Biochemist: The target is a single-stranded DNA endonuclease from Sphingomonadales, or possibly one domain of it.

Target sequence: MILLEPQHKEALRANSLARRSAQEEGRREPDCVPVVKFFNPVGAATWLATELDDDGDTLFGLADLGFGCPELGSFSLMEIESVRLPYGLRIERDIGFEGLFPLSAWANAARIAGSIIDAQFVIADIVRSTSPTPSEAPASDENPPETNDNSDG

Starting minibinder: SEAREELRRELEEKLPALREMLEFVEENGEGDEEDREIRAFLEYLIDIPLRILAAVEDEETVEFLAKVFRNMSQRDPDYLRRLLERMREAKR

Structure prediction before any mutation:
């Protein structure tokens, strides 16, 4: 299967540009929702990606190679495409994937749970327990993960 | 509950193919570390939804996990069958 369709590349690139623009303007960087998930169909390895660099290959997101060490960082599309699995299998994109939460929430949940797969069971509870009461509270801490440029200095 | 119905439906659609994949690996694997890891992973995918349904969890938890199960195995009801067929073709 093709791991990145044009619409995925477009969304991943837009996120990369938004982060770069925010950095250049001194604004708070967006906490993007993962656009795509890659997975080993016969193993625990999982990747969530939010950004794609100008080279068309370097992705940024959360990687869990199945050894209990989920990490934020960069990873190569070509390396993932090159993986050969037993029985003629390859790494695949999860067609039904919905990112649901910001990447930082995924990273925190995966760190606590020990894997991206297990994080899916607990992420809603973790997000709920680290947020103040949502119904009447001010918007700055509870709703958007981003805040406008709050200069303390 | 609609969330329990959804999880049960996902399980009914996917469990037979997952069990056949597990059986295929048991019959056709070389018994090395890689095959043991594949079996362990397939057993994990089978076990999670069964434990949720058996444990009588609250509806919010069931709803979340039904959504997670769909994300782990794609929404295509025939995906696991096609995957199994590809595995079978590779061994021929």
């Amino acid at each position: 299967m093709i791991l990145l369709e044009p619409q995925h590349k477009e969304a991943l690139r837009a996120n990369s540009l938004a982060r770069r623009s925010a950095q250049e303007e001194g604004r708070r960087e967006p906490d993007c929702v993962p656009v795509v998930k890659f997975f080993n169909p016969v193993g625990a390895a999982t990747w969530l990606a939010t950004e794609l660099d100008d080279d068309g290959d370097t992705l940024f997101g959360l990687a869990d190679l199945g050894f209990g060490c989920p990490e934020l960082g960069s990873f190569s599309l070509m390396e993932i495409e090159s993986v050969r699995l037993p029985y003629g299998l390859r790494i695949e994109r999860d067609i039904g994937f919905e990112g649901l939460f910001p990447l930082s929430a995924w990273a925190n949940a995966a760190r606590i749970a020990g894997s991206i797969i297990d994080a899916q069971f607990v992420i809603a509870d973790i997000v709920r327990s680290t947020s103040p009461t949502p119904s009447e509270a001010p918007a700055s801490d509870e709703n958007p993960p981003e805040t406008n440029d709050n200069s303390d200095g | 509950s609609e969330a329990r119905e959804e999880l049960r439906r996902e399980l009914e659609e996917k469990l037979p193919a997952l069990r056949e994949m597990l059986e295929f690996v048991e019959e056709n694997g070389e018994g090395d570390e890689e095959d043991r890891e594949i079996r362990a992973f397939l057993e994990y995918l089978i076990d999670i939804p069964l434990r949720i349904l058996a444990a009588v969890e609250d509806e919010e938890t069931v709803e979340f996990l039904a959504k997670v199960f769909r994300n782990m195995s794609q929404r295509d009801p025939d995906y696991l069958r096609r995957l199994l067929e590809r595995m079978r073709e590779a061994k021929r």

Structural biologist: All structures and effects discussed here are computed predictions, not measurements.

Biochemist: What is the expected effect of the binder edits E34K/F41L/I48P/K91F?

Structural biologist: They are expected to diminish binding, and no reliable complex emerges. In the parent sequence, the binder's helix 2 lays E34 against target P86, F41 against V42, G43, A44 and I117, and I48 against F121. Proline could disrupt that helix, though the edits can't be separated.

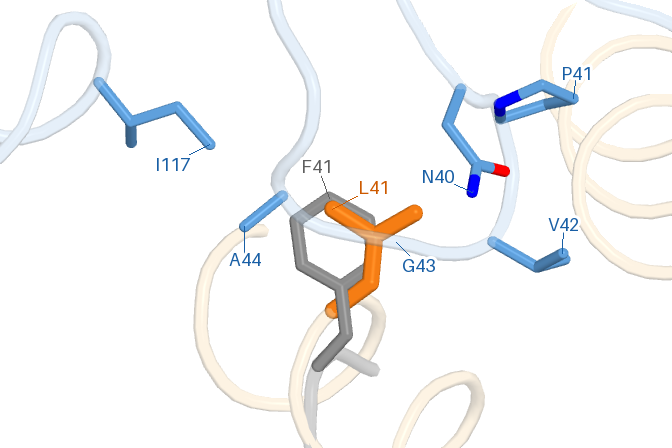
F41L overlaid on the parent pose near target V42 and I117, with the old side chain gray, the new orange and target residues blue. The close-ups each come from a single predicted structure, whose polar contacts are dashed; the discussion ignores those that don't recur across predictions.

Biochemist: Is Y44R/L65Y/N71S/Y79H harmful or helpful?

Structural biologist: Roughly neutral in the prediction, so the parent stays. R44 trades packing on target I117 and a hydrogen bond to D118 for a salt bridge with D118. Y65 adds a hydrogen bond to the target's F121 backbone, H79 keeps the one to E92, and S71 only grazes the surface.

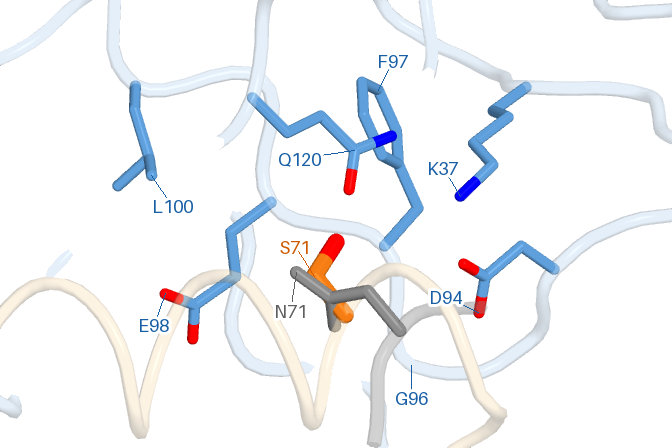
N71S near target F97 and E98.

Biochemist: Does F24S/L83F strengthen or weaken binding?

Structural biologist: It is predicted to weaken it greatly, leaving no credible pose. Serine removes the helix 1 ring resting on target Y87, while phenylalanine may crowd the spot where helix 4 meets target P41 and L89.

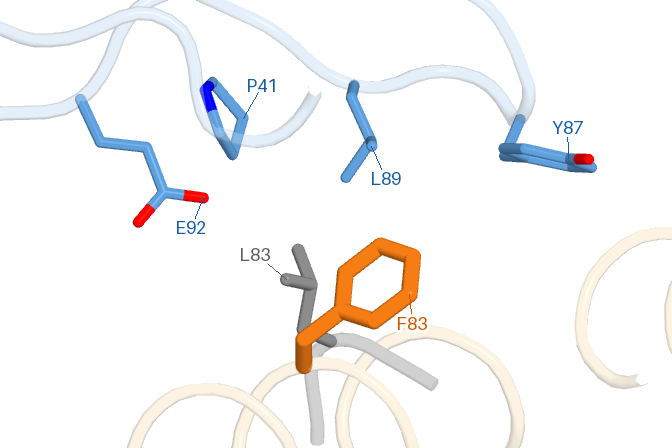
L83F near target P41 and L89.

Biochemist: What should I expect from Q74H?

Structural biologist: A large predicted gain, making this the new parent sequence. In this binder loop, glutamine hydrogen-bonds to target E92 and the R93 backbone. Histidine keeps the contact with target F39 but packs on P41 and bonds to its backbone instead. A flat, polar ring probably suits these two ring-bearing residues.

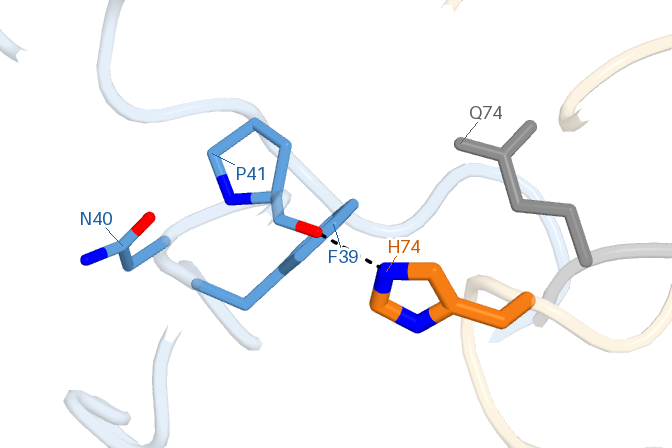
Q74H near target F39 and P41, with the old binder overlaid on the new pose.

Biochemist: Does E34D/F64I/V68L/N71S help or harm?

Structural biologist: It helps in the model, and all four edits carry forward. In helix 3, V68 reaches only target Q120, whereas the longer leucine also meets F101, W106, I123 and A124, plausibly filling a hydrophobic hollow. S71 hydrogen-bonds to the target's E98 backbone, I64 leaves F101 for V127 and R128, and D34 stays on P86. No single edit can claim the gain.

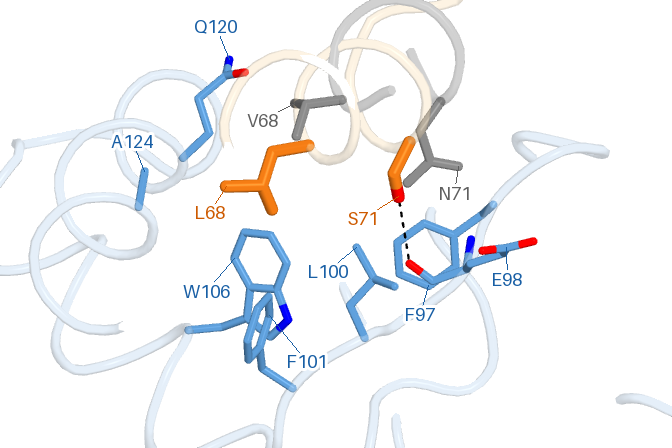
V68L/N71S near target E98, W106 and Q120.

Biochemist: Is binding stronger or weaker with L83M?

Structural biologist: Predicted to be weaker, so leucine stays. Both side chains sit against target P41 and L89, so the contacts don't explain it. Methionine's flexibility may be a cost.

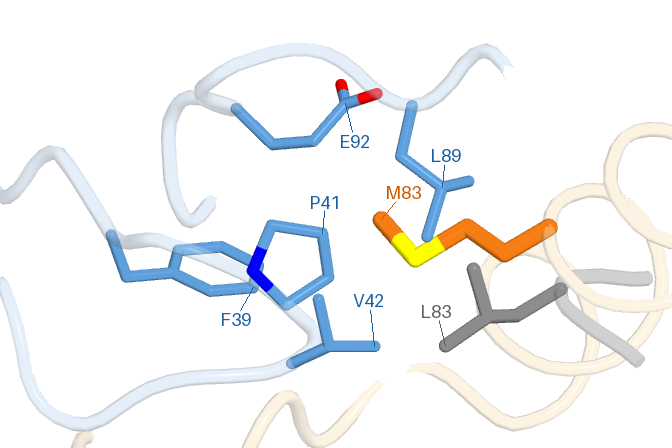
L83M near target P41 and L89.

Biochemist: What effect would I38D have?

Structural biologist: It is expected to diminish binding sharply, with no dependable pose. I38, in helix 2, nestles against target V42, P86 and Y87. Burying a charge in that nonpolar patch would probably be costly.

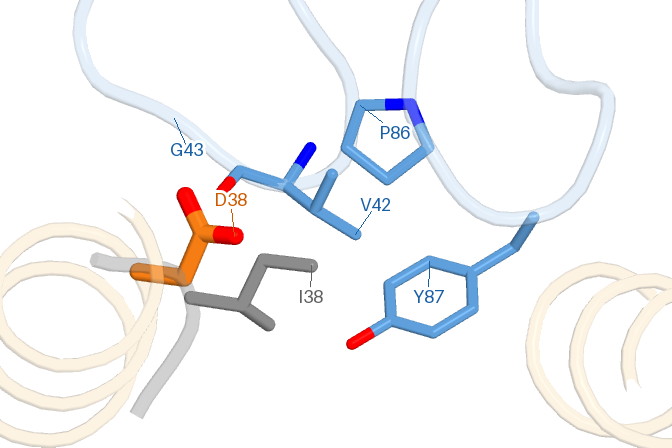
I38D near target V42, P86 and Y87.

Biochemist: Is I38L/R51I/I64Q/M87K good or bad for the complex?

Structural biologist: Very bad, by prediction, and the placement is again uncertain. Besides reshaping position 38, it removes R51's salt bridge with target D118 and puts polar side chains where I64 meets target V127 and M87 meets target Y87. Any of these could matter.

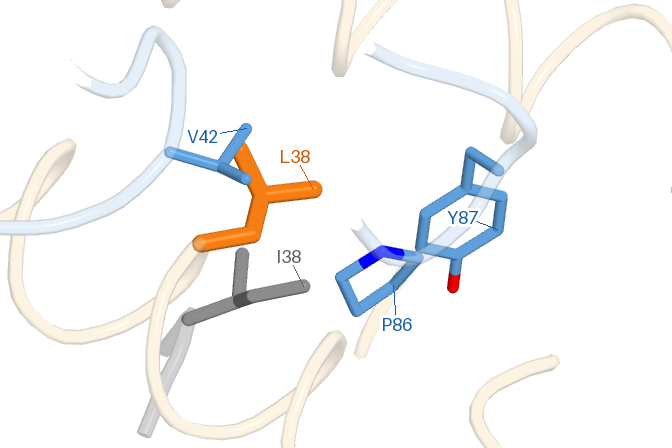
I38L overlaid on the parent pose near target V42, P86 and Y87.

Biochemist: Would I38T/L65Y/D76N/M87F tighten or loosen binding?

Structural biologist: It is predicted to loosen it considerably. The smaller, more polar T38 keeps target V42 but loses P86 and Y87, and binder F24 also leaves Y87. Y65 gains backbone hydrogen bonds to target F121 and V122, and F87 reaches V42, apparently without compensating. N76 makes no lasting contact.

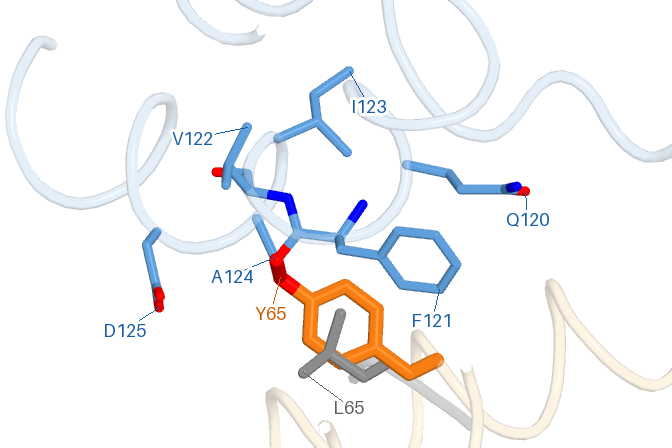
L65Y near target Q120, F121 and V122.

Biochemist: What is expected of L68H/M72L?

Structural biologist: Diminished binding in the model. H68 gains a hydrogen bond to the target's Q120 backbone but loses F101, I123 and A124. M72 packs on target K37, F97 and W106, while leucine finds only I117. Both changes seem to thin the packing of helix 3.

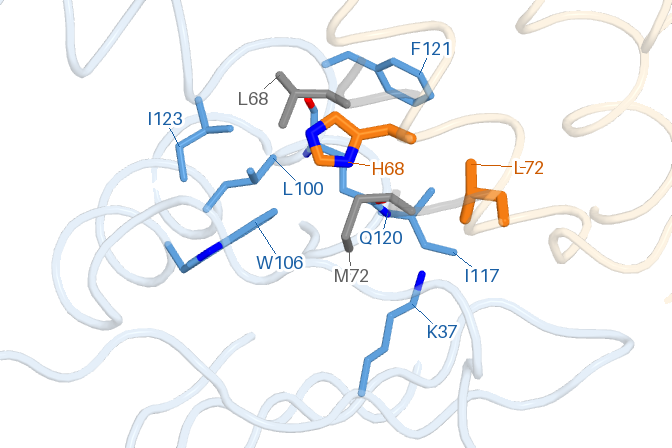
L68H/M72L near target W106, I117 and Q120.

Biochemist: Is E60P/D76N helpful or harmful?

Structural biologist: Predicted to be helpful, and it becomes the parent sequence. Neither new loop residue touches the target consistently, so the effect looks indirect. Binder E59 replaces D58 in the salt bridge with target R128, and L65 reaches V127. Proline may set the loop's shape, but it isn't tested alone.

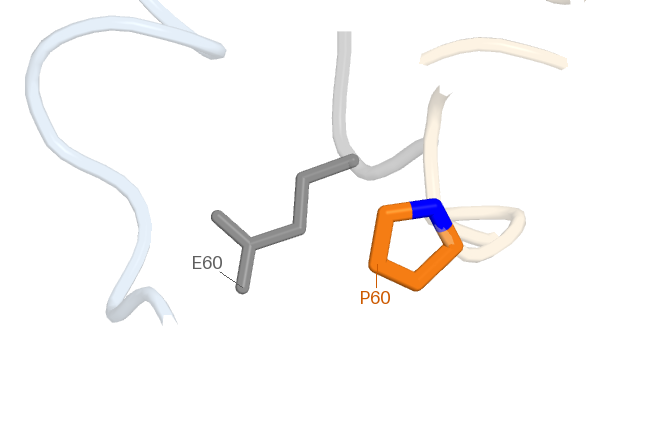
E60P, with the old binder overlaid on the new pose and no target residue close enough to draw.

Biochemist: Does S1T/K67D/Y79M/A90I make binding stronger or weaker?

Structural biologist: Much weaker, the prediction says. M79 keeps target F39 but lacks the hydroxyl that bonds to E92, and the short D67 hardly reaches target L100, where lysine packs. I90 adds target G88, T1 stays clear of the interface, and binder R51 loses its salt bridge with D118.

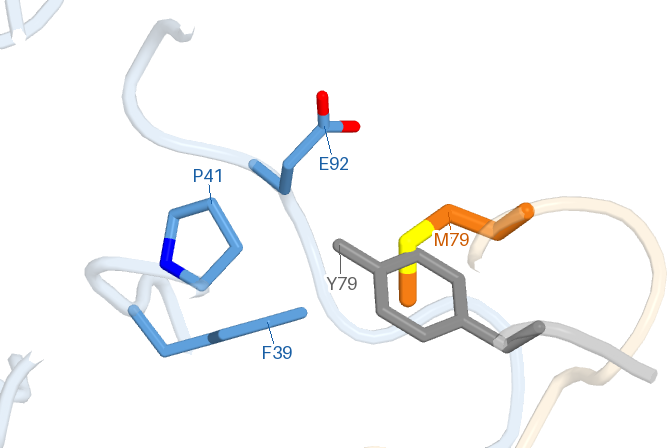
Y79M near target F39 and E92.

Biochemist: How is P60E/L68V/S71N/H74Q expected to affect binding?

Structural biologist: It should diminish it greatly, by computation. These edits restore starting residues, and the binder shifts. V68 loses target L100, W106, I123 and A124, N71 loses the E98 backbone bond, and Q74 gives up histidine's hydrogen bond, which in this parent goes to target K37.

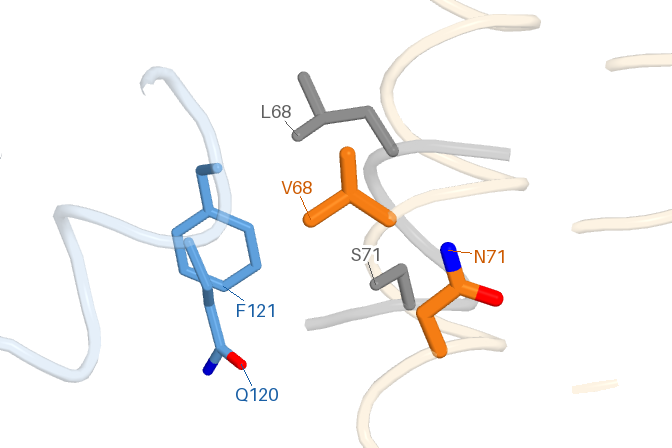
L68V/S71N with target Q120 and F121, the old binder overlaid on the new pose.

Biochemist: Does D35Q/F41L/K67R/A90N harm or help?

Structural biologist: It is predicted to do severe harm, with no trustworthy pose. Binder D35 and A90 border target Y87, and K67 lies on L100. Both variants containing F41L lack a reliable pose, which suggests the broad ring matters over target V42 to A44, although other edits accompany it each time.

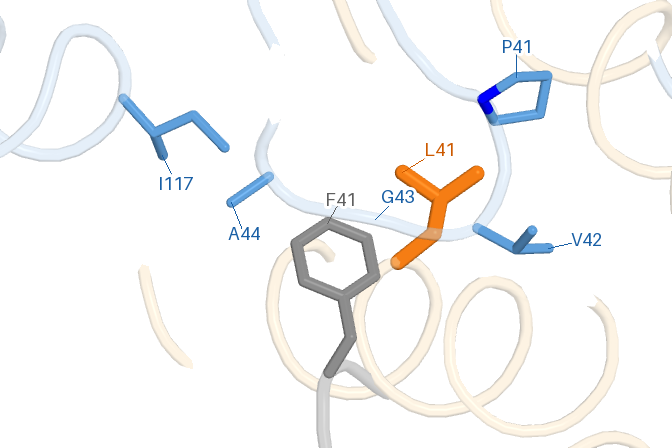
F41L overlaid on the parent pose near target V42, G43, A44 and I117.

Biochemist: Will Y44E/A55L strengthen or weaken binding?

Structural biologist: It is predicted to weaken it. Y44 packs on target I117 and hydrogen-bonds to D118, whereas glutamate holds neither, perhaps repelled by the aspartate. L55 gains target F121, seemingly too little in return.

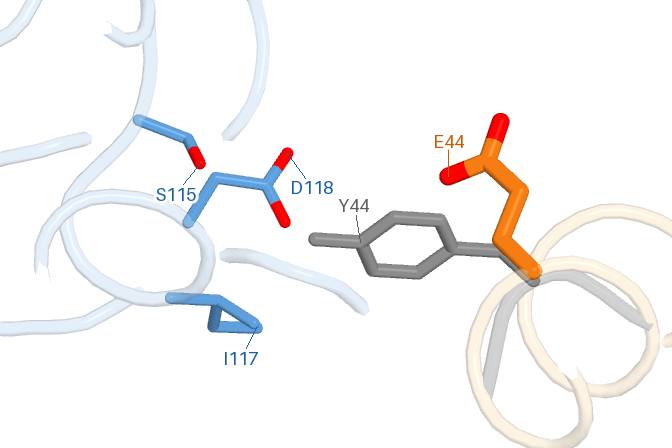
Y44E near target I117 and D118.

Biochemist: What is the expected effect of L65Y/M87L?

Structural biologist: A large drop in predicted binding. Y65 hydrogen-bonds to the target backbone at F121, V122 and D125, but abandons leucine's packing on V127 and R128. Binder E59 loses its salt bridge with R128 too, while L87 stays on target Y87.

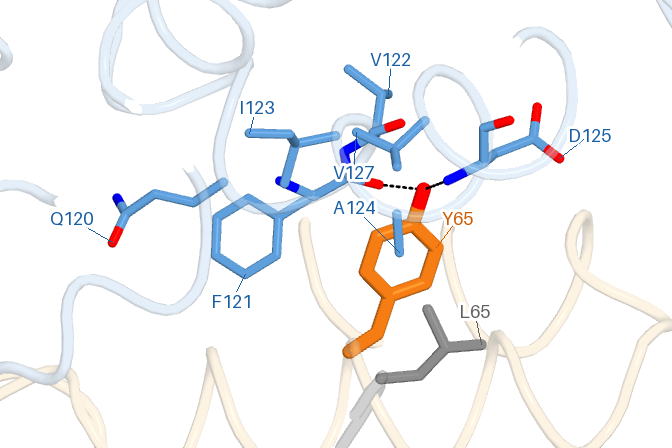
L65Y near target F121, V122 and D125.

Biochemist: Is L65Y/R75Q harmful or helpful?

Structural biologist: Harmful in the prediction. Neither new residue holds the target, so L65's packing and R75's hydrogen bonds to the target's N40 and P41 backbone disappear, along with the E59 salt bridge. L65Y appears in an earlier neutral variant, so its effect may depend on the surrounding sequence.

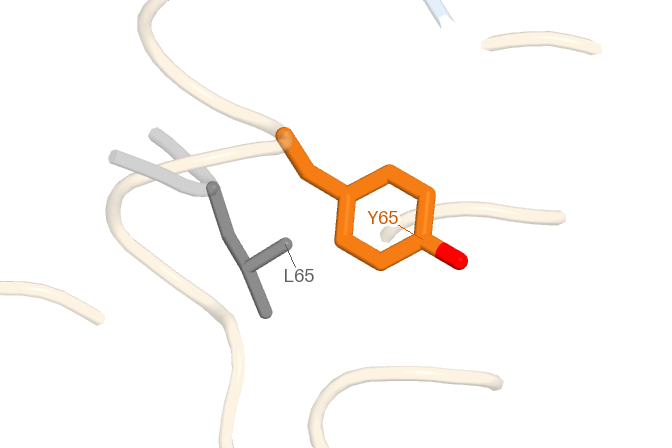
L65Y, with the old binder overlaid on the new pose and no target residue close enough to draw.

Biochemist: Which design comes out best overall?

Structural biologist: The one carrying E34D/E60P/F64I/V68L/N71S/Q74H/D76N, which is confidently modelled and predicted to bind far better than the start.

Final sequence: SEAREELRRELEEKLPALREMLEFVEENGEGDEDDREIRAFLEYLIDIPLRILAAVEDEPTVEILAKLFRSMSHRNPDYLRRLLERMREAKR

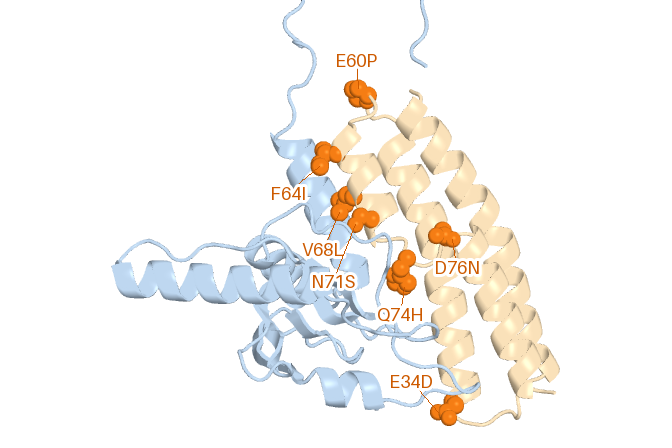
The final complex, with the target pale blue, the binder pale orange and side chains that differ from the start as orange spheres.

Biochemist: So what does this target want from a binder?

Structural biologist: The predictions favor well-fitted hydrophobic side chains with polar anchors around them. On the binder, I38 covers target V42, P86 and Y87, F41 spans V42 to A44 and I117, and L83 fits against P41 and L89. Helix 3 offers L65, L68 and M72 to the surface running from target W106 through Q120 to V127.

Histidine at binder position 74, beside target F39, is the clearest single gain. Around the packing, the favored design uses Y44 and R51 for target D118, Y79 and R86 for E92, E59 for R128, and S71 and R75 for backbone hydrogen bonds.

The predictions argue against aspartate at binder position 38 and methionine at 83. Less certainly, because those edits come in groups, they disfavor proline within helix 2, a smaller residue at 41, an acid at 44, and trading packing at 65 or 68 for extra hydrogen bonds.